# An antibody Fv against a Panagrolaimus peptidase A2 domain-containing protein

The target is a peptidase A2 domain-containing protein from Panagrolaimus, possibly a single domain of it.

Target sequence: MPLCRKILSFDQENVPKIMISPKINGKVFEFILDTGAFATMANKEVWEAIGKPYLHPSNRAVGGIGGHVLPLGRCRVSVEIHGKTSREWLYIIENGMMLFGRNWIDSLTIKIEH

Starting Fv, each chain numbered sequentially: VH: QVQLQQSGPDVVRPGVSVKISCKGSGYNITLPWAHWVKQSHAKSLEWIGVINPNDPNPKYNQKFKGKAAITVDKSSSTAYLELARLTSEDSAIYYCASGHDFFLFEYWGQGTSVTVSS VL: DIVLTQSPATLSVTPGDSVSLSCRASQTEDDLLHWYQQKSHESPRLLIKYAKVLESGIPSRFSGSGSGTDFTLSINSVETEDFGMYFCQQDIKWPATFGAGTKLELK

Modelled complex:
Amino acid sequence: MPLCRKILSFDQENVPKIMISPKINGKVFEFILDTGAFATMANKEVWEAIGKPYLHPSNRAVGGIGGHVLPLGRCRVSVEIHGKTSREWLYIIENGMMLFGRNWIDSLTIKIEH
Amino acid sequence: QVQLQQSGPDVVRPGVSVKISCKGSGYNITLPWAHWVKQSHAKSLEWIGVINPNDPNPKYNQKFKGKAAITVDKSSSTAYLELARLTSEDSAIYYCASGHDFFLFEYWGQGTSVTVSS
Amino acid sequence: DIVLTQSPATLSVTPGDSVSLSCRASQTEDDLLHWYQQKSHESPRLLIKYAKVLESGIPSRFSGSGSGTDFTLSINSVETEDFGMYFCQQDIKWPATFGAGTKLELK
């Protein structure tokens, strides 16, 4: 599985970012690959753009390197990266970073190169 | 209101092909995707595949690859299902379906009966 | 593919009875199961989404429950308009799959 690689140099405490661009319900979005996050999350604008799918209640905070927030909910989506498809949970947050987490890394068999 | 109107029933001989249409109105104008579902007398419901307006590459149930071809005409808001090399096993009612969630079938067409007879 | 096993195949009842229809999934995943009703000569109609959420416009006598691999559609006080086929459908994996259905019929 190909990776979208973009490294942004920050101060000594920042980790370089790897960018990845999944197709979600037919539309492509840019995410930060974050192995420190279990949940893949997107903002409300993405939720609207993919058809406003039903939001299931979620009572647990989600997040990664940037911290944890209580999501608006989670929705079931179709995800495609370079011909591989799966059904996945996408967590929707009011504001915050678009994170591609371990739930999608594992199920879509994303290879991370060193 | 989302409405899905399908083409009328068809009686065909074995070996030919048939093309079924599904015309959407209302909700389908902005975010349509069209699923196709087969209902045969001997089997319940089988999902055939889907086409999405933002990705004209249809996705198929592996069982129907080589049998089904799904296309869309965005200008007329119409999806099509073509069934090739028909046999009696293809005799069924074919539905188009859609909804806000990808695999949640909120809206169904009225169904198109295909009968393959000698 | 995920296999959905519905039981019973046929359920014969009298209007006013309360009934439960079973759907068992071959894999356990959250509440990723939907229920449809199909009356004779009609298209399927969504009743219950995500195991427990009643679709808008569906009478409150219908409800869904379940956990793990076992899901139930319940009808409280069956009415004559409820006779027909009932199908479950999973949203866990590609491809979407349906159960074989339960026929609800007049005793």

All structures here, and every call on whether binding rises, falls or holds steady, come from computation rather than measurement.

## The light-chain loops and CDR-H2

The first candidate, L:p.Leu32Tyr/L:p.Tyr50Asn, is predicted to impair binding relative to the starting design. (H: and L: mark the binder's heavy and light chains; unprefixed residues are the target's.) Initially, L:Leu32 in CDR-L1 rests against the strand residues Arg76 and Trp89, while L:Tyr50 in CDR-L2 lies against the loop residues Tyr54 and His56. The variant cannot be placed reliably on the target. Losing the aromatic ring at L:50 may be costly, but the two effects cannot be separated.

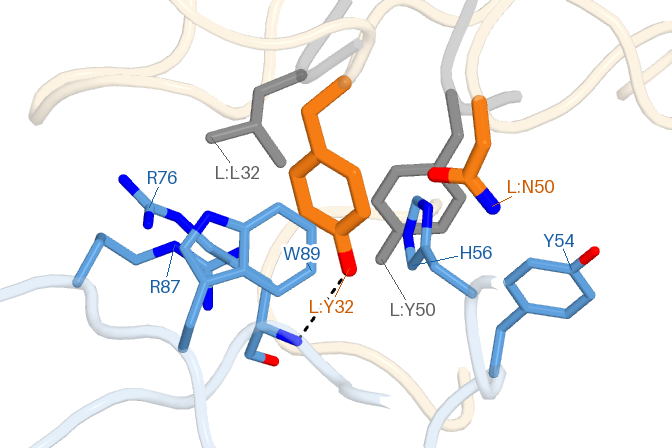
L:p.Leu32Tyr/L:p.Tyr50Asn, with old side chains in gray, new ones in orange, and target Tyr54, His56, Arg76, Arg87 and Trp89 in blue. The close-ups each come from a single predicted structure, whose polar contacts are dashed; the description keeps to bonds found in a majority of the models.

In CDR-L3, L:p.Trp94Glu is also predicted to impair binding. The tryptophan lies across Thr85, Ser86 and Arg87, and no dependable pose emerges with glutamate. An acid could in principle pair with Arg87, but that apparently does not make up for a broad ring.

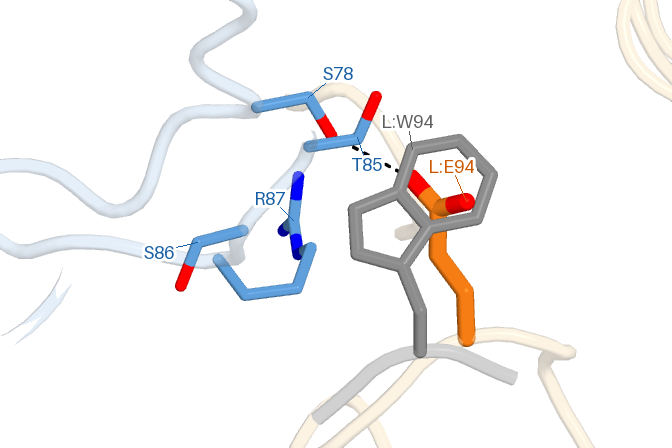
L:p.Trp94Glu beside target Ser78, Thr85, Ser86 and Arg87.

Impaired binding is likewise predicted for H:p.Asn54Asp/H:p.Asp55Glu in CDR-H2. H:Asn54 only grazes Lys27, whereas H:Asp55 sits against Lys23 and forms a salt bridge with it, close to the like-charged Glu80. The variant's placement is uncertain. Extra negative charge and a longer acid might aggravate the repulsion from Glu80.

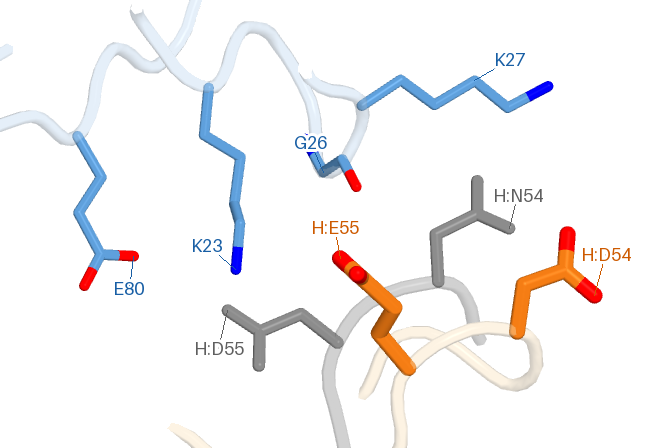
H:p.Asn54Asp/H:p.Asp55Glu with target Lys23, Gly26, Lys27 and Glu80.

The candidate L:p.Ile92Leu is predicted to impair binding too. In CDR-L3, L:Ile92 hydrogen-bonds to Arg76 through its backbone, and the variant yields no trustworthy complex. Leucine offers the same backbone groups, so this contact does not explain the result.

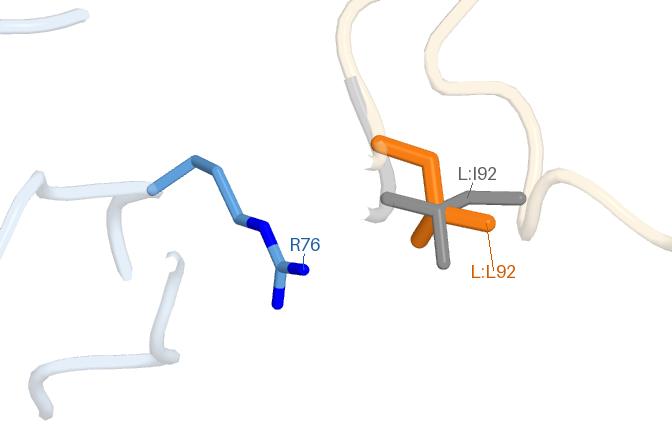
L:p.Ile92Leu next to target Arg76.

## CDR-H3 and its light-chain neighbours

With the starting design still the running best, H:p.Phe102Tyr/L:p.Val53Trp is predicted to impair binding. H:Phe102 in CDR-H3 leans on Ser78 and Arg87, and L:Val53 in CDR-L2 meets Tyr54. Both replacements are larger, which suggests crowding, though there is no reliable pose in which to check.

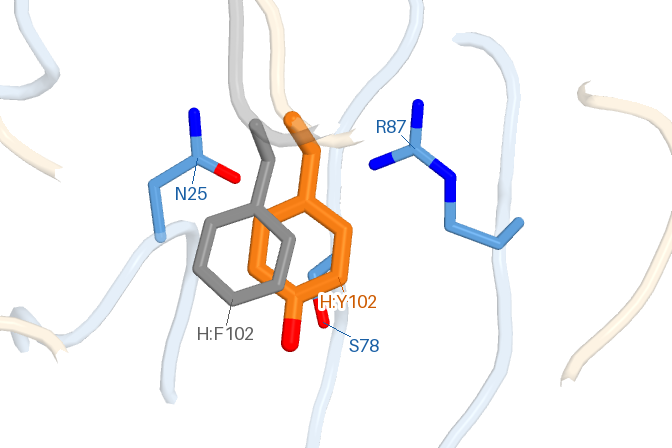
H:p.Phe102Tyr with target Asn25, Ser78 and Arg87.

The pair H:p.Phe102Met/L:p.Ile92Leu is predicted to improve binding and becomes the running best. The flexible H:Met102 keeps the contact with Arg87 but gives up Ser78, and L:Leu92 retains the backbone hydrogen bond to Arg76. Elsewhere, H:Pro32 now meets Gly51, H:Asp55 reaches Gly26 and H:His100 settles against Lys52. The salt bridge from H:Lys59 to Glu80 disappears, as does the contact of L:Trp94 with Ser86.

The gain may come from the heavy chain sitting closer to the target's loops. Leucine alone is unfavorable and methionine is not tried alone, so the credit belongs to the combination.

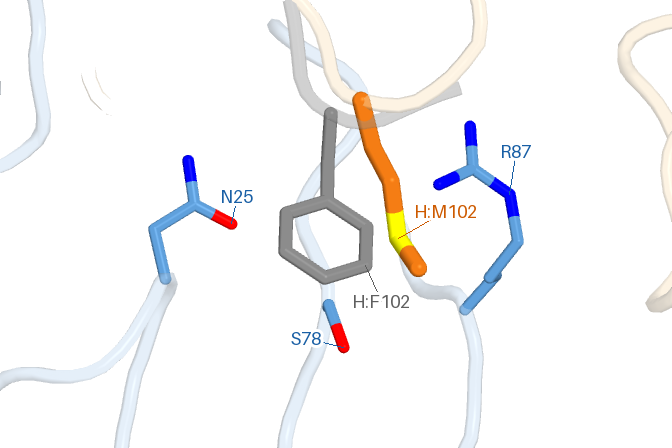
H:p.Phe102Met with target Asn25, Ser78 and Arg87.

On this new background, H:p.His100Phe is predicted to impair binding severely. The CDR-H3 histidine rests against Lys52, and with phenylalanine the Fv finds no convincing position. A larger ring without polar atoms may be a poor match for this lysine-bearing loop.

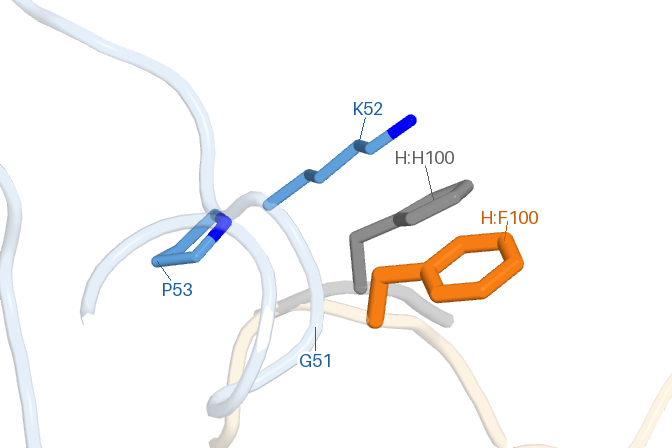
H:p.His100Phe beside target Gly51, Lys52 and Pro53.

## Acidic positions in CDR-H3, CDR-H2 and CDR-L1

For H:p.Asp101Ser/L:p.Asp30Arg, the prediction is impaired binding. H:Asp101 in CDR-H3 lies against Pro53 and hydrogen-bonds to the backbone of Tyr54; serine keeps the bond but loses the packing. L:Asp30 in CDR-L1 has no consistent partner in the running best, while arginine there brings a positive charge near Arg74. The pose shifts, and either the lost packing or the repulsion could be responsible.

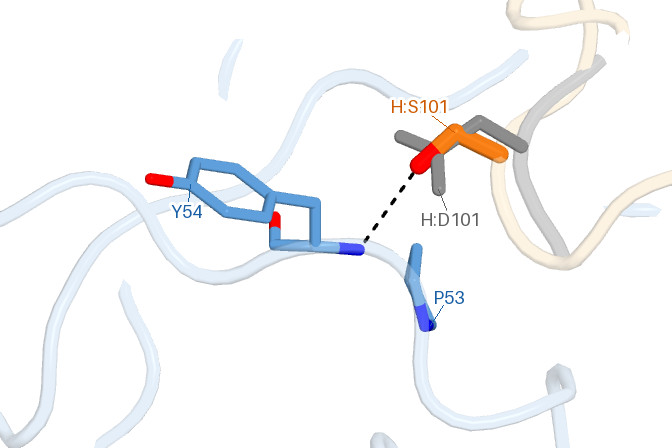
H:p.Asp101Ser with target Pro53 and Tyr54.

The candidate H:p.Asp55Glu/L:p.Tyr50Arg is predicted to impair binding greatly. It lengthens the acid that pairs with Lys23 and touches Gly26, and it removes the ring lying against Tyr54 and His56. No credible complex results. Both positions also figure in earlier unfavorable pairs, which hints that the original side chains fit well, although neither is changed in isolation.

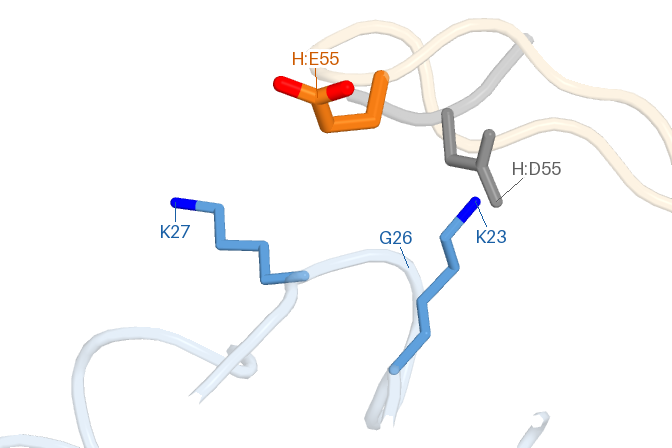
H:p.Asp55Glu near target Lys23, Gly26 and Lys27.

A large impairment of binding is also predicted for H:p.Asp55Trp/L:p.Asp30Met. The variant's contacts cannot be established, but tryptophan is bulky and cannot form the salt bridge to Lys23. Since L:Asp30 lacks a steady contact, the heavy-chain substitution is the more plausible cause, though this remains an inference.

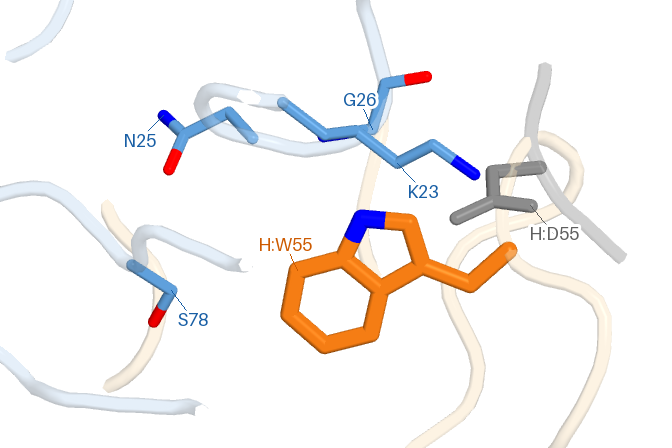
H:p.Asp55Trp among target Lys23, Asn25, Gly26 and Ser78.

H:p.Asp101Leu/L:p.Val53Ile is predicted to impair binding sharply. In the running best, L:Val53 only brushes Tyr54, while H:Asp101 engages Pro53 and the Tyr54 backbone. The variant has no well-defined pose. Unlike aspartate or serine, leucine cannot hydrogen-bond through its side chain, which may account for part of the loss.

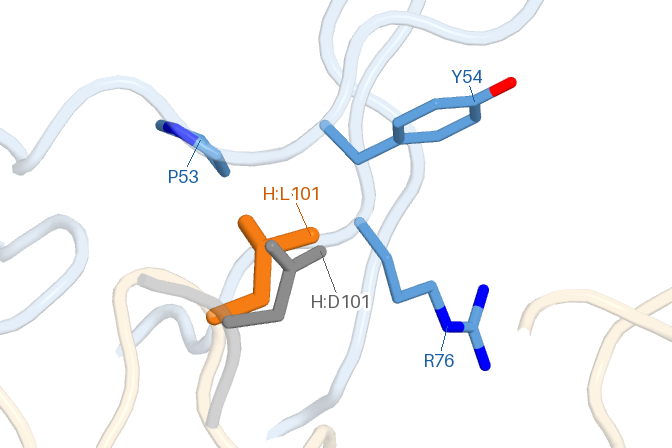
H:p.Asp101Leu, overlaid on the earlier design's pose, with target Pro53, Tyr54 and Arg76.

## CDR-H2 near Lys23 and Glu80

H:p.Asn57Lys is predicted to improve binding greatly, and it joins H:Met102 and L:Leu92 in the running best. The asparagine makes no consistent contact, and the lysine merely comes near Lys23, a like charge. These contacts do not explain the gain. The added positive charge might ease the repulsion between H:Asp55 and Glu80, but no new salt bridge appears.

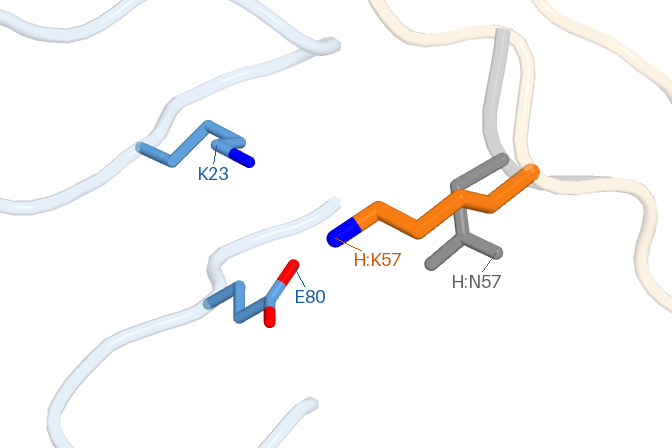
H:p.Asn57Lys with target Lys23 and Glu80.

## CDR-L1 at Arg76 and Trp89

With L:p.Leu32Phe, binding is predicted to improve, and this substitution is carried forward too. By this stage the leucine only skims Arg76 and Trp89, whereas phenylalanine packs against both. Its flat ring plausibly suits the planar guanidinium and indole groups on these strands. The gain comes even though H:Met102 loses its contact with Arg87. The earlier candidate with tyrosine here also changes L:50, a reminder that an unfavorable pair does not rule out a class of side chain at either position.

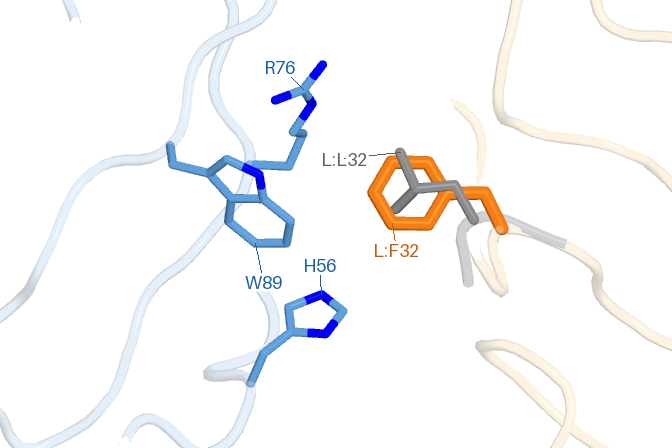
L:p.Leu32Phe with target His56, Arg76 and Trp89.

## CDR-H2 and the CDR-H3 edge at Lys52

Against the updated running best, H:p.Pro53Ile/H:p.His100Arg is predicted to impair binding heavily. Neither proline nor isoleucine at H:53 in CDR-H2 holds a steady contact. At H:100, arginine grazes Gly51, Lys52 and Pro53, just as histidine does in the running best. The contacts therefore offer no explanation.

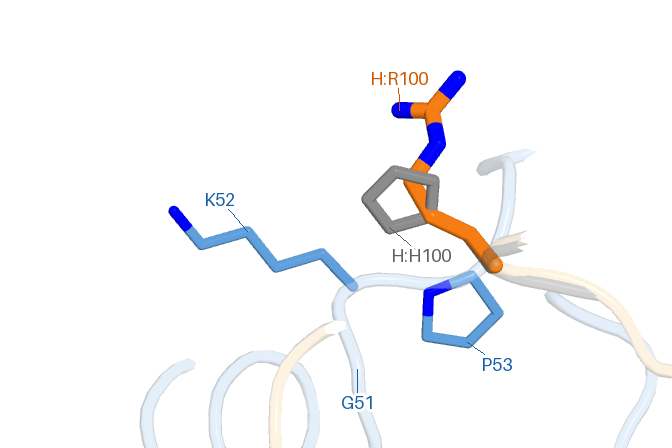
H:p.His100Arg, from the paired substitution, beside target Gly51, Lys52 and Pro53.

Taken alone, H:p.His100Arg is predicted to impair binding, and the running best stands. Arginine turns histidine's light touch on the loop into packing against Lys52, but L:Phe32 loses its hold on Arg76. A local gain may thus cost a more useful contact elsewhere. The larger loss for the preceding pair suggests that H:p.Pro53Ile adds harm, perhaps because proline helps shape CDR-H2.

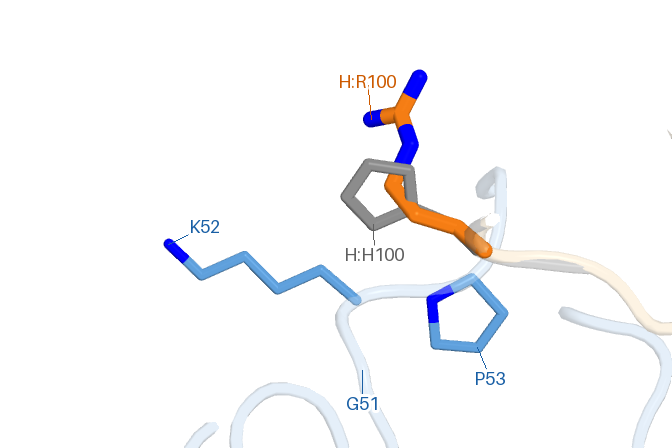
H:p.His100Arg as a single substitution beside target Gly51, Lys52 and Pro53.

## The whole interface

The best design overall carries H:p.Asn57Lys/H:p.Phe102Met/L:p.Leu32Phe/L:p.Ile92Leu, a set predicted to improve binding greatly over the start.

Final Fv: VH: QVQLQQSGPDVVRPGVSVKISCKGSGYNITLPWAHWVKQSHAKSLEWIGVINPNDPKPKYNQKFKGKAAITVDKSSSTAYLELARLTSEDSAIYYCASGHDMFLFEYWGQGTSVTVSS VL: DIVLTQSPATLSVTPGDSVSLSCRASQTEDDFLHWYQQKSHESPRLLIKYAKVLESGIPSRFSGSGSGTDFTLSINSVETEDFGMYFCQQDLKWPATFGAGTKLELK

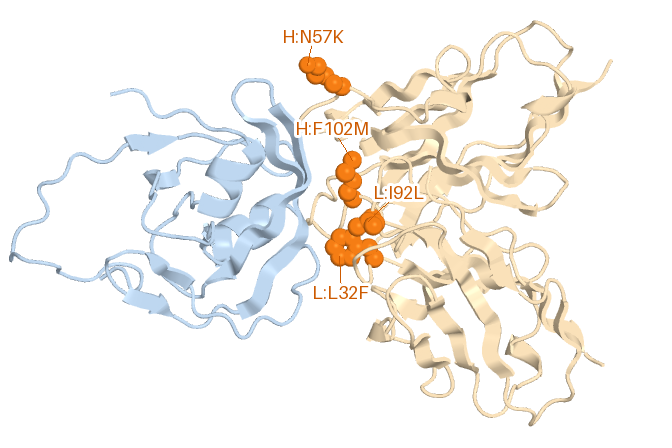
The final complex, with the target in pale blue, the binder in pale orange and the side chains that differ from the start as orange spheres.

In this confidently modelled complex, the heavy chain engages the target's loops. H:Asp55 pairs with Lys23 and touches Gly26, H:Asn52 hydrogen-bonds to the Asn25 backbone, H:Asn54 lies against Gly26 and Lys27, and H:Trp33 spans Asn25 and Ser78. H:Pro32 meets Gly51, while H:Asp101 holds Pro53 and the Tyr54 backbone. From the light chain, L:Lys49, L:Tyr50 and L:Val53 gather around Tyr54, with L:Tyr50 also reaching His56. On the strands, L:Phe32 covers Arg76 and Trp89, and L:Asp91 secures Arg87 through a salt bridge and a backbone hydrogen bond.

The predictions favor short acids at H:55 and H:101, phenylalanine at L:32 and tyrosine at L:50, with the unvaried acid at L:91 facing Arg87. Among these, only L:32 has support from a single substitution. They also favor lysine at H:57, methionine at H:102 together with leucine at L:92, and keeping H:Pro53, H:His100 and L:Trp94, although none of these is a main contact in the final model. They disfavor phenylalanine or arginine at H:100 and glutamate at L:94. On the weaker evidence of paired substitutions, they also argue against longer or bulkier side chains at H:55, a nonpolar one at H:101 and a positive charge at L:30 near Arg74.